The starting design is a 126-residue nanobody modelled against the regulatory protein RecX from a Marinimicrobia bacterium.

RecX sequence: MPQITAIKVNKKRPNRRSIFIDGQFAFTVSEGIFFQHNLEEGGELSDKQIKELTTADEFYKAKQAAVNLLSYRPRSIKEVSNRLVQKGWNQDLADRVTGELVDKGYLNDEEFAAIFARDRAKNKCLGPVALKSELIKTGVAQKIIEKTIEAVYSKYPADELIQRLMKKRGIDLDVPLVKKEKQRFINLLKRKGFTWDQMESVVRNLSVKTAN

Starting nanobody: QVQLVESGGGLVQAGGSLRLSCAVSGRTSRLPAMGWFRQAPGKEREFVATINLILDETLYADSVKGRFTISRDTAKNMVFLQMNSLKIEDTALYYCAVAANFRFFDYSRPEAMNYWGQGTQVTVSS

Co-folded model of the target and the binder:
Amino acid sequence: MPQITAIKVNKKRPNRRSIFIDGQFAFTVSEGIFFQHNLEEGGELSDKQIKELTTADEFYKAKQAAVNLLSYRPRSIKEVSNRLVQKGWNQDLADRVTGELVDKGYLNDEEFAAIFARDRAKNKCLGPVALKSELIKTGVAQKIIEKTIEAVYSKYPADELIQRLMKKRGIDLDVPLVKKEKQRFINLLKRKGFTWDQMESVVRNLSVKTAN
Amino acid sequence: QVQLVESGGGLVQAGGSLRLSCAVSGRTSRLPAMGWFRQAPGKEREFVATINLILDETLYADSVKGRFTISRDTAKNMVFLQMNSLKIEDTALYYCAVAANFRFFDYSRPEAMNYWGQGTQVTVSS
Repeated sequence: MPQITAIKVNKKRPNRRSIFIDGQFAFTVSEGIFFQHNLEEGGELSDKQIKELTTADEFYKAKQAAVNLLSYRPRSIKEVSNRLVQKGWNQDLADRVTGELVDKGYLNDEEFAAIFARDRAKNKCLGPVALKSELIKTGVAQKIIEKTIEAVYSKYPADELIQRLMKKRGIDLDVPLVKKEKQRFINLLKRKGFTWDQMESVVRNLSVKTAN
Repeated sequence: QVQLVESGGGLVQAGGSLRLSCAVSGRTSRLPAMGWFRQAPGKEREFVATINLILDETLYADSVKGRFTISRDTAKNMVFLQMNSLKIEDTALYYCAVAANFRFFDYSRPEAMNYWGQGTQVTVSS
């Protein structure tokens, strides 16, 4: 039977104990689990107990990694799950971690989508077509995307964002543009993801210098 | 906006026990940690115990480990500190504290806490 040969207090995390089995490091445990299972040097653990405790240790480490990611900025559930898999945890464990963080309220795709959309619309003047494409890539559900787009452009109307882009480019409706300048601005609005319906009055009101 | 109200302090003889309570109200969802700190006269505020609510872990200062137990009643939004085998050195003003920001992994630092109670006095006599 596997035997606990050493129990060491973790210097960096003093509430955790490193458990050595048959001379080799096996896993760490919380102080609560340590006492709950009556772990002691010379004690025996079954292969089933070792597997359960090792899995619990991996879950703890993955959860720490997820919390660290969230400490920098809000993230979608899919982003956190993908980052955990990139760090070497399997998909099932990543799903368990993200599921717990959702249940506890530390992950929320509605809140993430709202913050994401506000930044793109308010600060980057992104239109709804491009914003939808970016939100799809984050893995947020379609119903949340639709609700988020409706809400953000209610607060930051597309015509106001287009006017900000005109000002930034030095475009004045009272000053005719060279034909190429008008086309470049229209192309910019298309790249920013505005629809024709949103651009229509601005495009119609941009005058072009008469040739010759 | 979180409000904290401590109770349960008092005068006790060395070797005795006290249970401190902290009522937590306001925006209490998604709090990453709760804890107890203390400040003796002429000394800096020091860590006593915390619950990390994300990792489901408790942490204790070495000076109180084995004697104090932190716990929580989620339904009543209460945090408790059971203090057993009290020593004269435990005499201090005890503060309940709550973190609202999970940028810190080390909630034993006072800087990690965003809301503080007014404190409850614990005096241990010989």

Every structure and outcome here comes from computational prediction, with no assay behind it. Numbering runs sequentially along each chain rather than by an antibody scheme, and residues are the nanobody's unless assigned to the target, RecX.

All three binding loops meet the target. In CDR1, Arg30 and Leu31 lie against RecX Tyr106. In CDR2, Ile54 touches target Val67 and Tyr106, Leu55 rests on target Tyr60, Lys63 and Gln64, and Asp56 pairs with target Lys104. CDR3 lays Phe102 and Phe105 along the RecX helix, between its Val67 and Ser71.

What happens with two smaller residues, R30G+I54V? The design is predicted to bind better and becomes the parent, the base for further substitutions. Position 30 trades a salt bridge with RecX Glu111 for a backbone hydrogen bond with RecX Lys104. Val54 keeps isoleucine's packing partners, while its backbone bond moves from target Lys104 to Lys63. Smaller residues may let the loops settle closer, though neither substitution can be credited alone.

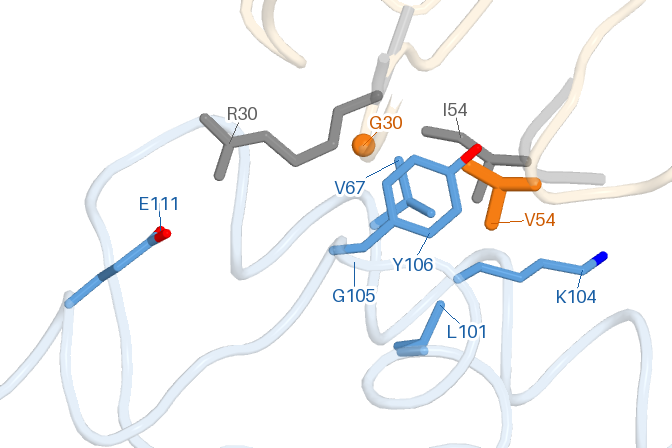
R30G+I54V near RecX Val67, Lys104, Tyr106 and Glu111, with old side chains gray, new ones orange and target residues blue. Throughout, dashed lines are the polar contacts of just the one model drawn; the text follows the consensus of the predictions, so the two can differ.

Does T58L, in CDR2, matter? Predicted binding is about the same, so the parent stays. Thr58 has no steady partner, whereas leucine leans on RecX Asn15 and makes a backbone hydrogen bond there. Added contact in this region seems to be worth little.

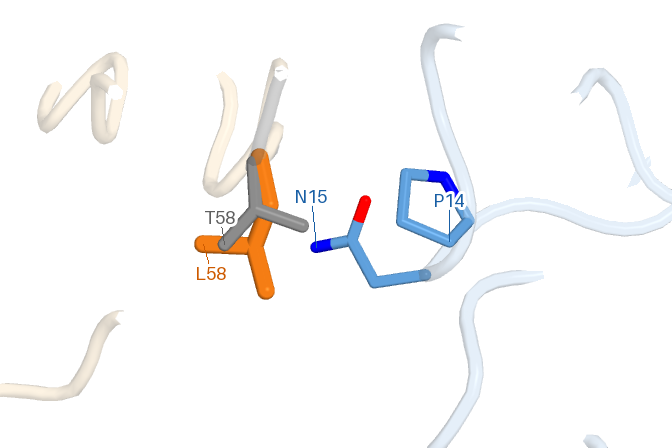
T58L beside RecX Pro14 and Asn15, with the old binder laid onto the new pose.

How about L55A+T58Y? This design is predicted to bind far worse and is dropped. No reliable pose emerges, so its contacts cannot be read. Alanine probably cannot cover RecX Tyr60, Lys63 and Gln64 as leucine does, but the bulky Tyr58 may share the blame.

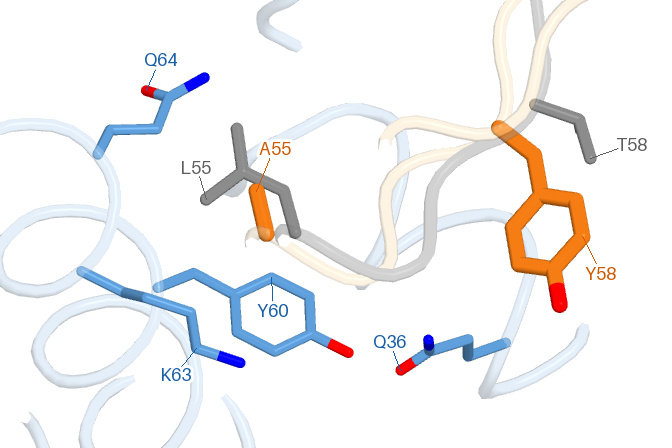
L55A+T58Y with RecX Gln36, Tyr60, Lys63 and Gln64.

What does an aromatic ring do in V54F? Binding is predicted to be worse, and valine stays. Phenylalanine still touches RecX Val67 and Tyr106 and adds packing against RecX Lys63, Glu100 and Leu101. Touching more need not mean fitting better: the ring may crowd a site suited to something compact.

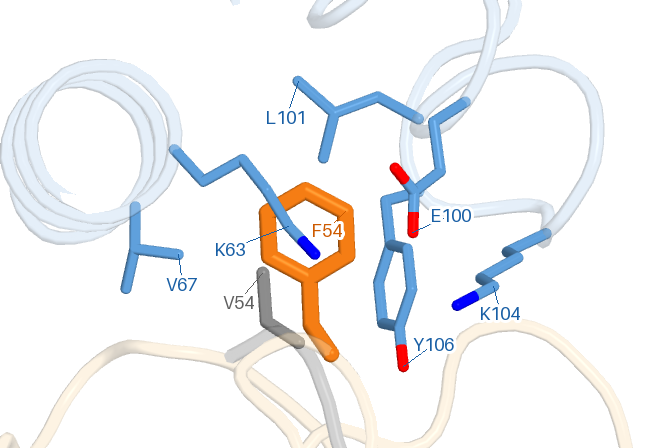
V54F among RecX Lys63, Val67, Glu100, Leu101 and Tyr106.

And L55Y+R103W, spanning CDR2 and CDR3? The prediction is far worse binding, so neither is kept. In the parent, Leu55 lies on the target helix and Arg103 only grazes RecX Ser71; the new design cannot be placed with confidence. Tyrosine's hydroxyl or tryptophan's bulk could be responsible.

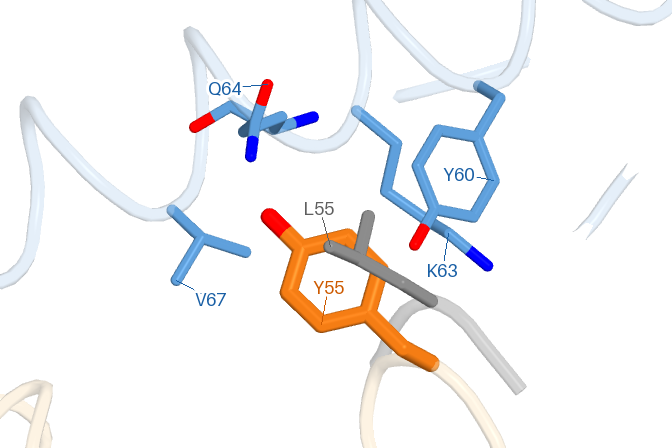
L55Y beside RecX Tyr60, Lys63, Gln64 and Val67.

Where does E57H+L59Y, further along CDR2, lead? It is predicted to bind worse, leaving the parent in place. Glu57 rests against RecX Tyr60, while histidine hydrogen-bonds to that residue and touches RecX Gly32. Position 59 has no lasting partner either way. Losing the negative charge might matter, but the contacts give no clear explanation.

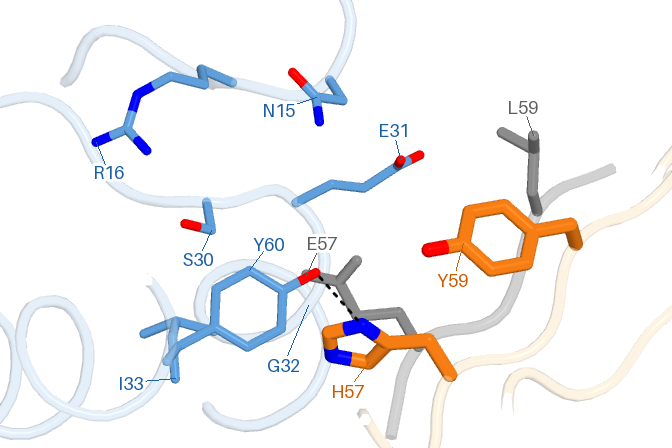
E57H+L59Y near RecX Asn15, Arg16, Gly32 and Tyr60.

What would you expect from G30S+L59I? Worse binding is predicted, and the pair is set aside. Serine engages RecX Gly105 and Tyr106, but glycine's backbone bond to target Lys104 disappears, as does Val54's to target Lys63. Ile59 makes no steady contact, which suggests, without proving, that glycine's backbone freedom matters.

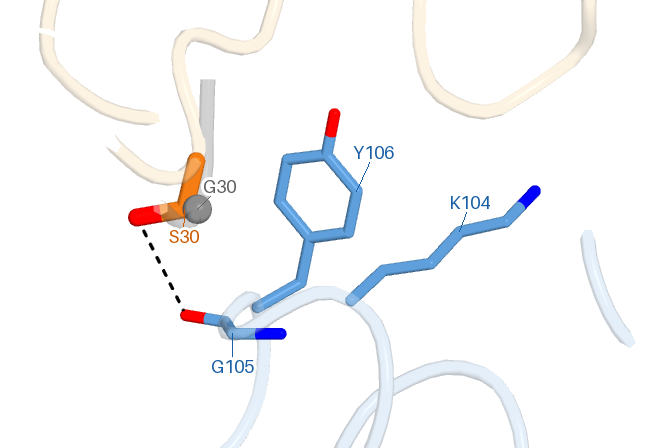
G30S beside RecX Lys104, Gly105 and Tyr106.

How does S29R, in CDR1, fare? This design is predicted to bind better and becomes the parent. Serine merely brushes RecX Lys104 and Gly105, whereas arginine hydrogen-bonds to the backbone of RecX Asp103. A target helix ends here, and its exposed carbonyls plausibly suit a long, positively charged donor.

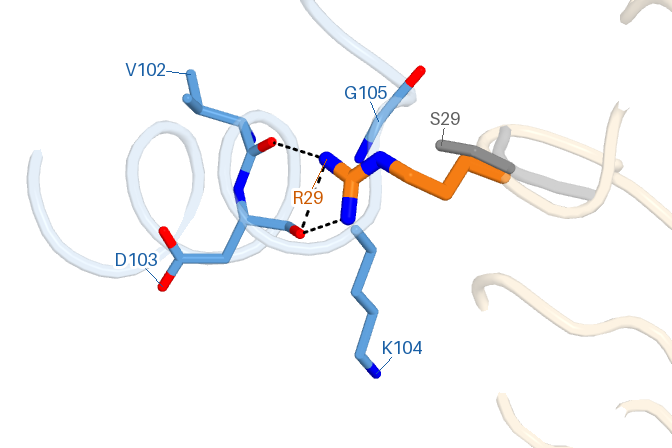
S29R with RecX Val102, Asp103, Lys104 and Gly105.

What comes of L31F+T58V? It is predicted to bind worse and is not kept. Phe31 preserves leucine's backbone bond to RecX Tyr106, and Val58 picks up RecX Pro14. However, Arg29 and Gly30 lose their bonds to target Asp103 and Lys104, perhaps because the larger ring displaces CDR1.

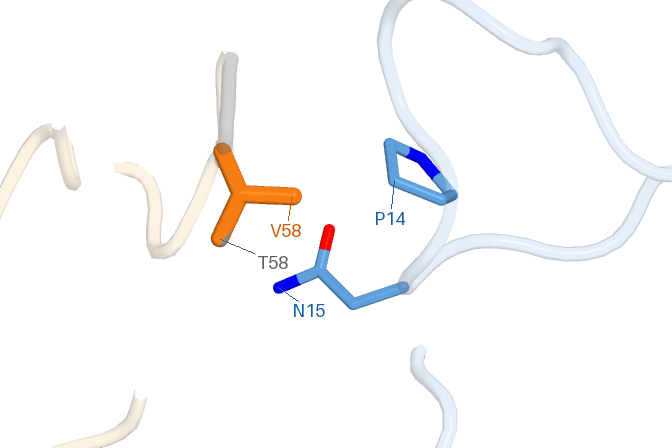
T58V near RecX Pro14 and Asn15, with the old binder overlaid on the new pose.

What about T58L+F105Y? Predicted binding hardly moves, and the parent stands. Leu58, like threonine in this parent, only skims RecX Asn15. In CDR3, Tyr105 adds a hydrogen bond to RecX Asn68 and shifts its packing from target Ser71 to Val67, apparently an even trade.

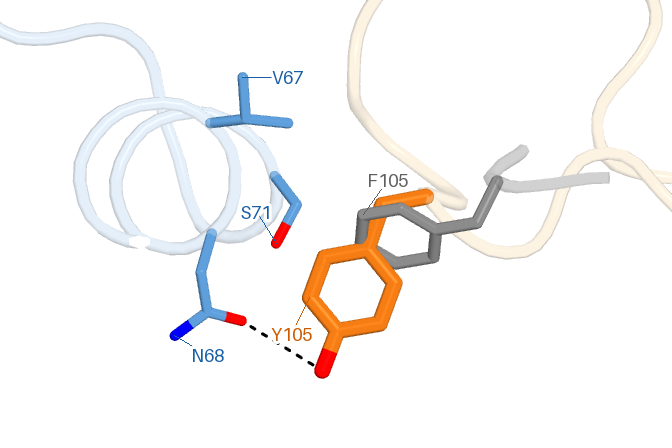
F105Y beside RecX Val67, Asn68 and Ser71.

Suppose CDR2 gains a ring and CDR3 loses one, in L55F+F104N? Better binding is predicted, and both substitutions pass into the parent. Phe55 meets the same RecX residues as leucine, Tyr60, Lys63 and Gln64, possibly covering them more fully with its flat face. Position 104 has no steady contact before or after, although an indirect contribution cannot be excluded.

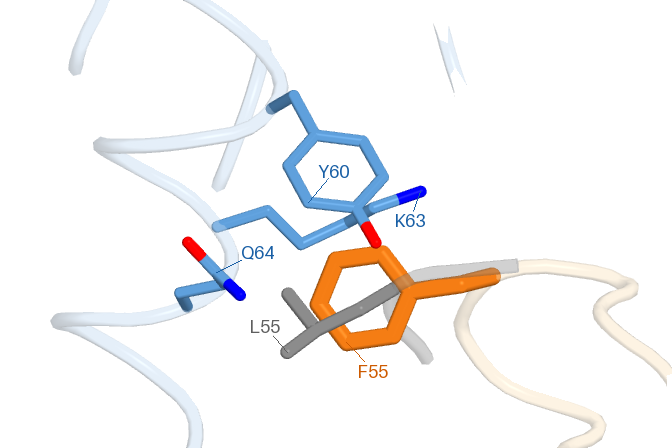
L55F against RecX Tyr60, Lys63 and Gln64.

How does CDR2 respond to V54N+E57L? The design is predicted to bind far worse and is discarded, with no dependable pose to inspect. Asparagine puts a polar amide where valine nestles against RecX Lys63 and Tyr106, and leucine cannot reproduce glutamate's hydrogen bond to RecX Tyr60. Either could be costly.

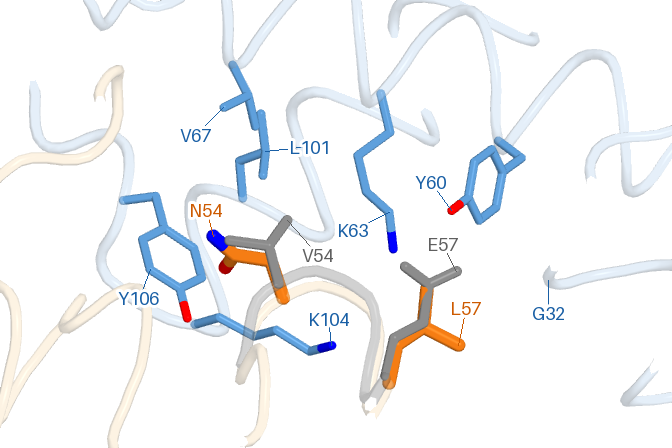
V54N+E57L laid onto the parent's pose, near RecX Tyr60, Lys63, Val67 and Tyr106.

And L31I+V54D? Again the predicted binding is far worse, the pose is uncertain, and the parent remains. Burying aspartate's charge in valine's largely nonpolar site is a likely penalty. Isoleucine, branched close to the main chain, might also disturb position 31's backbone bond to RecX Tyr106.

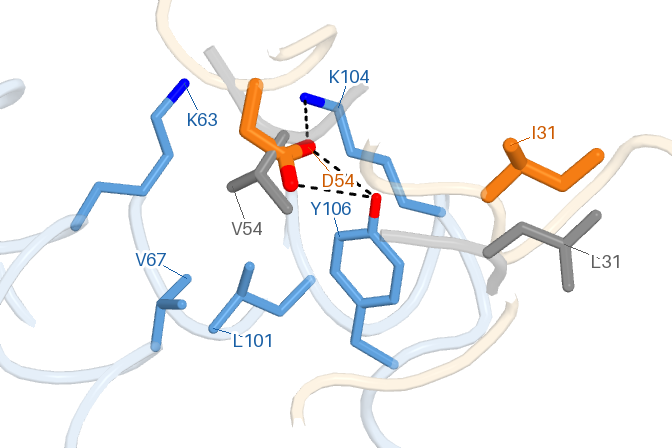
L31I+V54D with RecX Lys63, Val67, Leu101, Lys104 and Tyr106.

What follows from F55L+N104D? This pair is predicted to bind worse and is left behind. Leu55 keeps the ring's partners and Asp104 reaches RecX Asn68, but Phe105 leaves target Val67 and Ser71, and Arg29 loses a bond to the backbone of target Val102. That fits a preference for Phe55, though position 104 again changes alongside it.

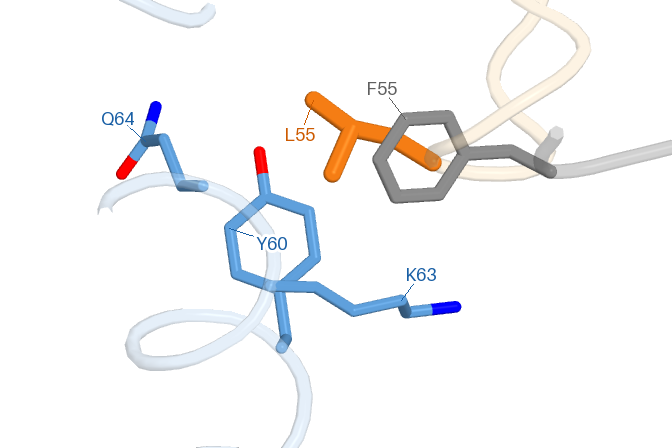
F55L beside RecX Tyr60, Lys63 and Gln64.

What does L31Y+F102Q do? Far worse binding is predicted, so the parent is retained. Phe102 spans RecX Val67, Leu70, Ser71 and Tyr106, of which glutamine holds only the tyrosine. Tyr31 keeps the backbone bond to that same residue, making lost hydrophobic packing in CDR3 the likelier cause.

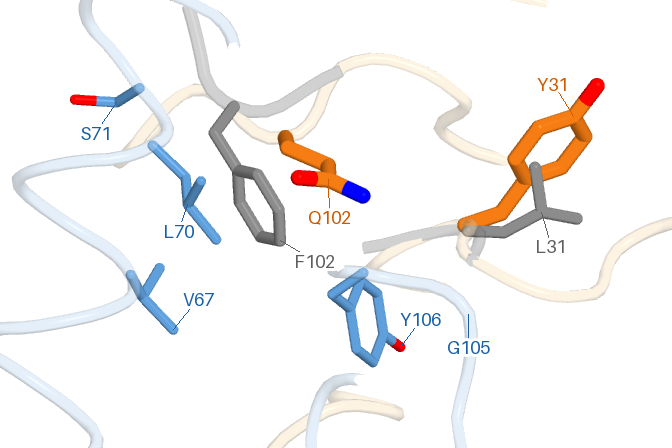
L31Y+F102Q among RecX Val67, Leu70, Ser71, Gly105 and Tyr106.

The best design overall carries S29R+R30G+I54V+L55F+F104N. It is predicted to bind far better than the start, with a confidently modelled interface.

Its sequence: QVQLVESGGGLVQAGGSLRLSCAVSGRTRGLPAMGWFRQAPGKEREFVATINLVFDETLYADSVKGRFTISRDTAKNMVFLQMNSLKIEDTALYYCAVAANFRNFDYSRPEAMNYWGQGTQVTVSS

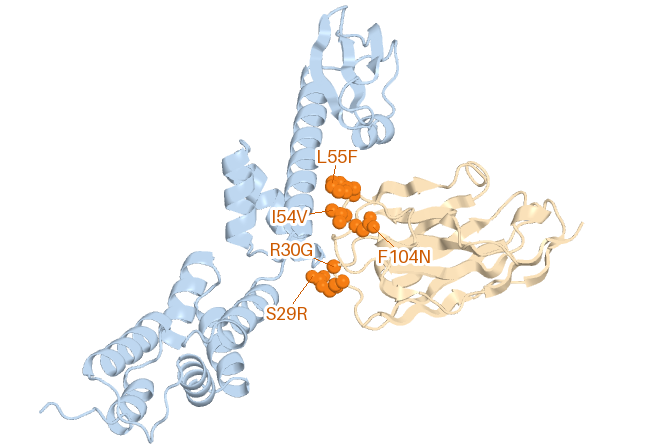
The final complex, with RecX pale blue, the nanobody pale orange and side chains that differ from the start as orange spheres.

So what does RecX want from a binder? Along its stretch from Val102 to Tyr106, the predictions favor hydrogen bonds involving the backbone, made by a long donor at binder position 29, glycine at 30 and leucine at 31. Against the target helix from Tyr60 to Ser71, they favor a compact nonpolar residue at binder position 54 and phenylalanine at 55 and 102, with either phenylalanine or tyrosine at 105. The acidic Asp56 and Glu57 complete the interface at RecX Lys104 and Tyr60.

The predictions argue against bulk at 54. Less certainly, because those substitutions come in pairs, they also argue against polarity at 54 or 102, alanine or tyrosine at 55, and replacing Gly30, Leu31 or Glu57. Extra contacts around RecX Pro14 and Asn15 bring no predicted gain.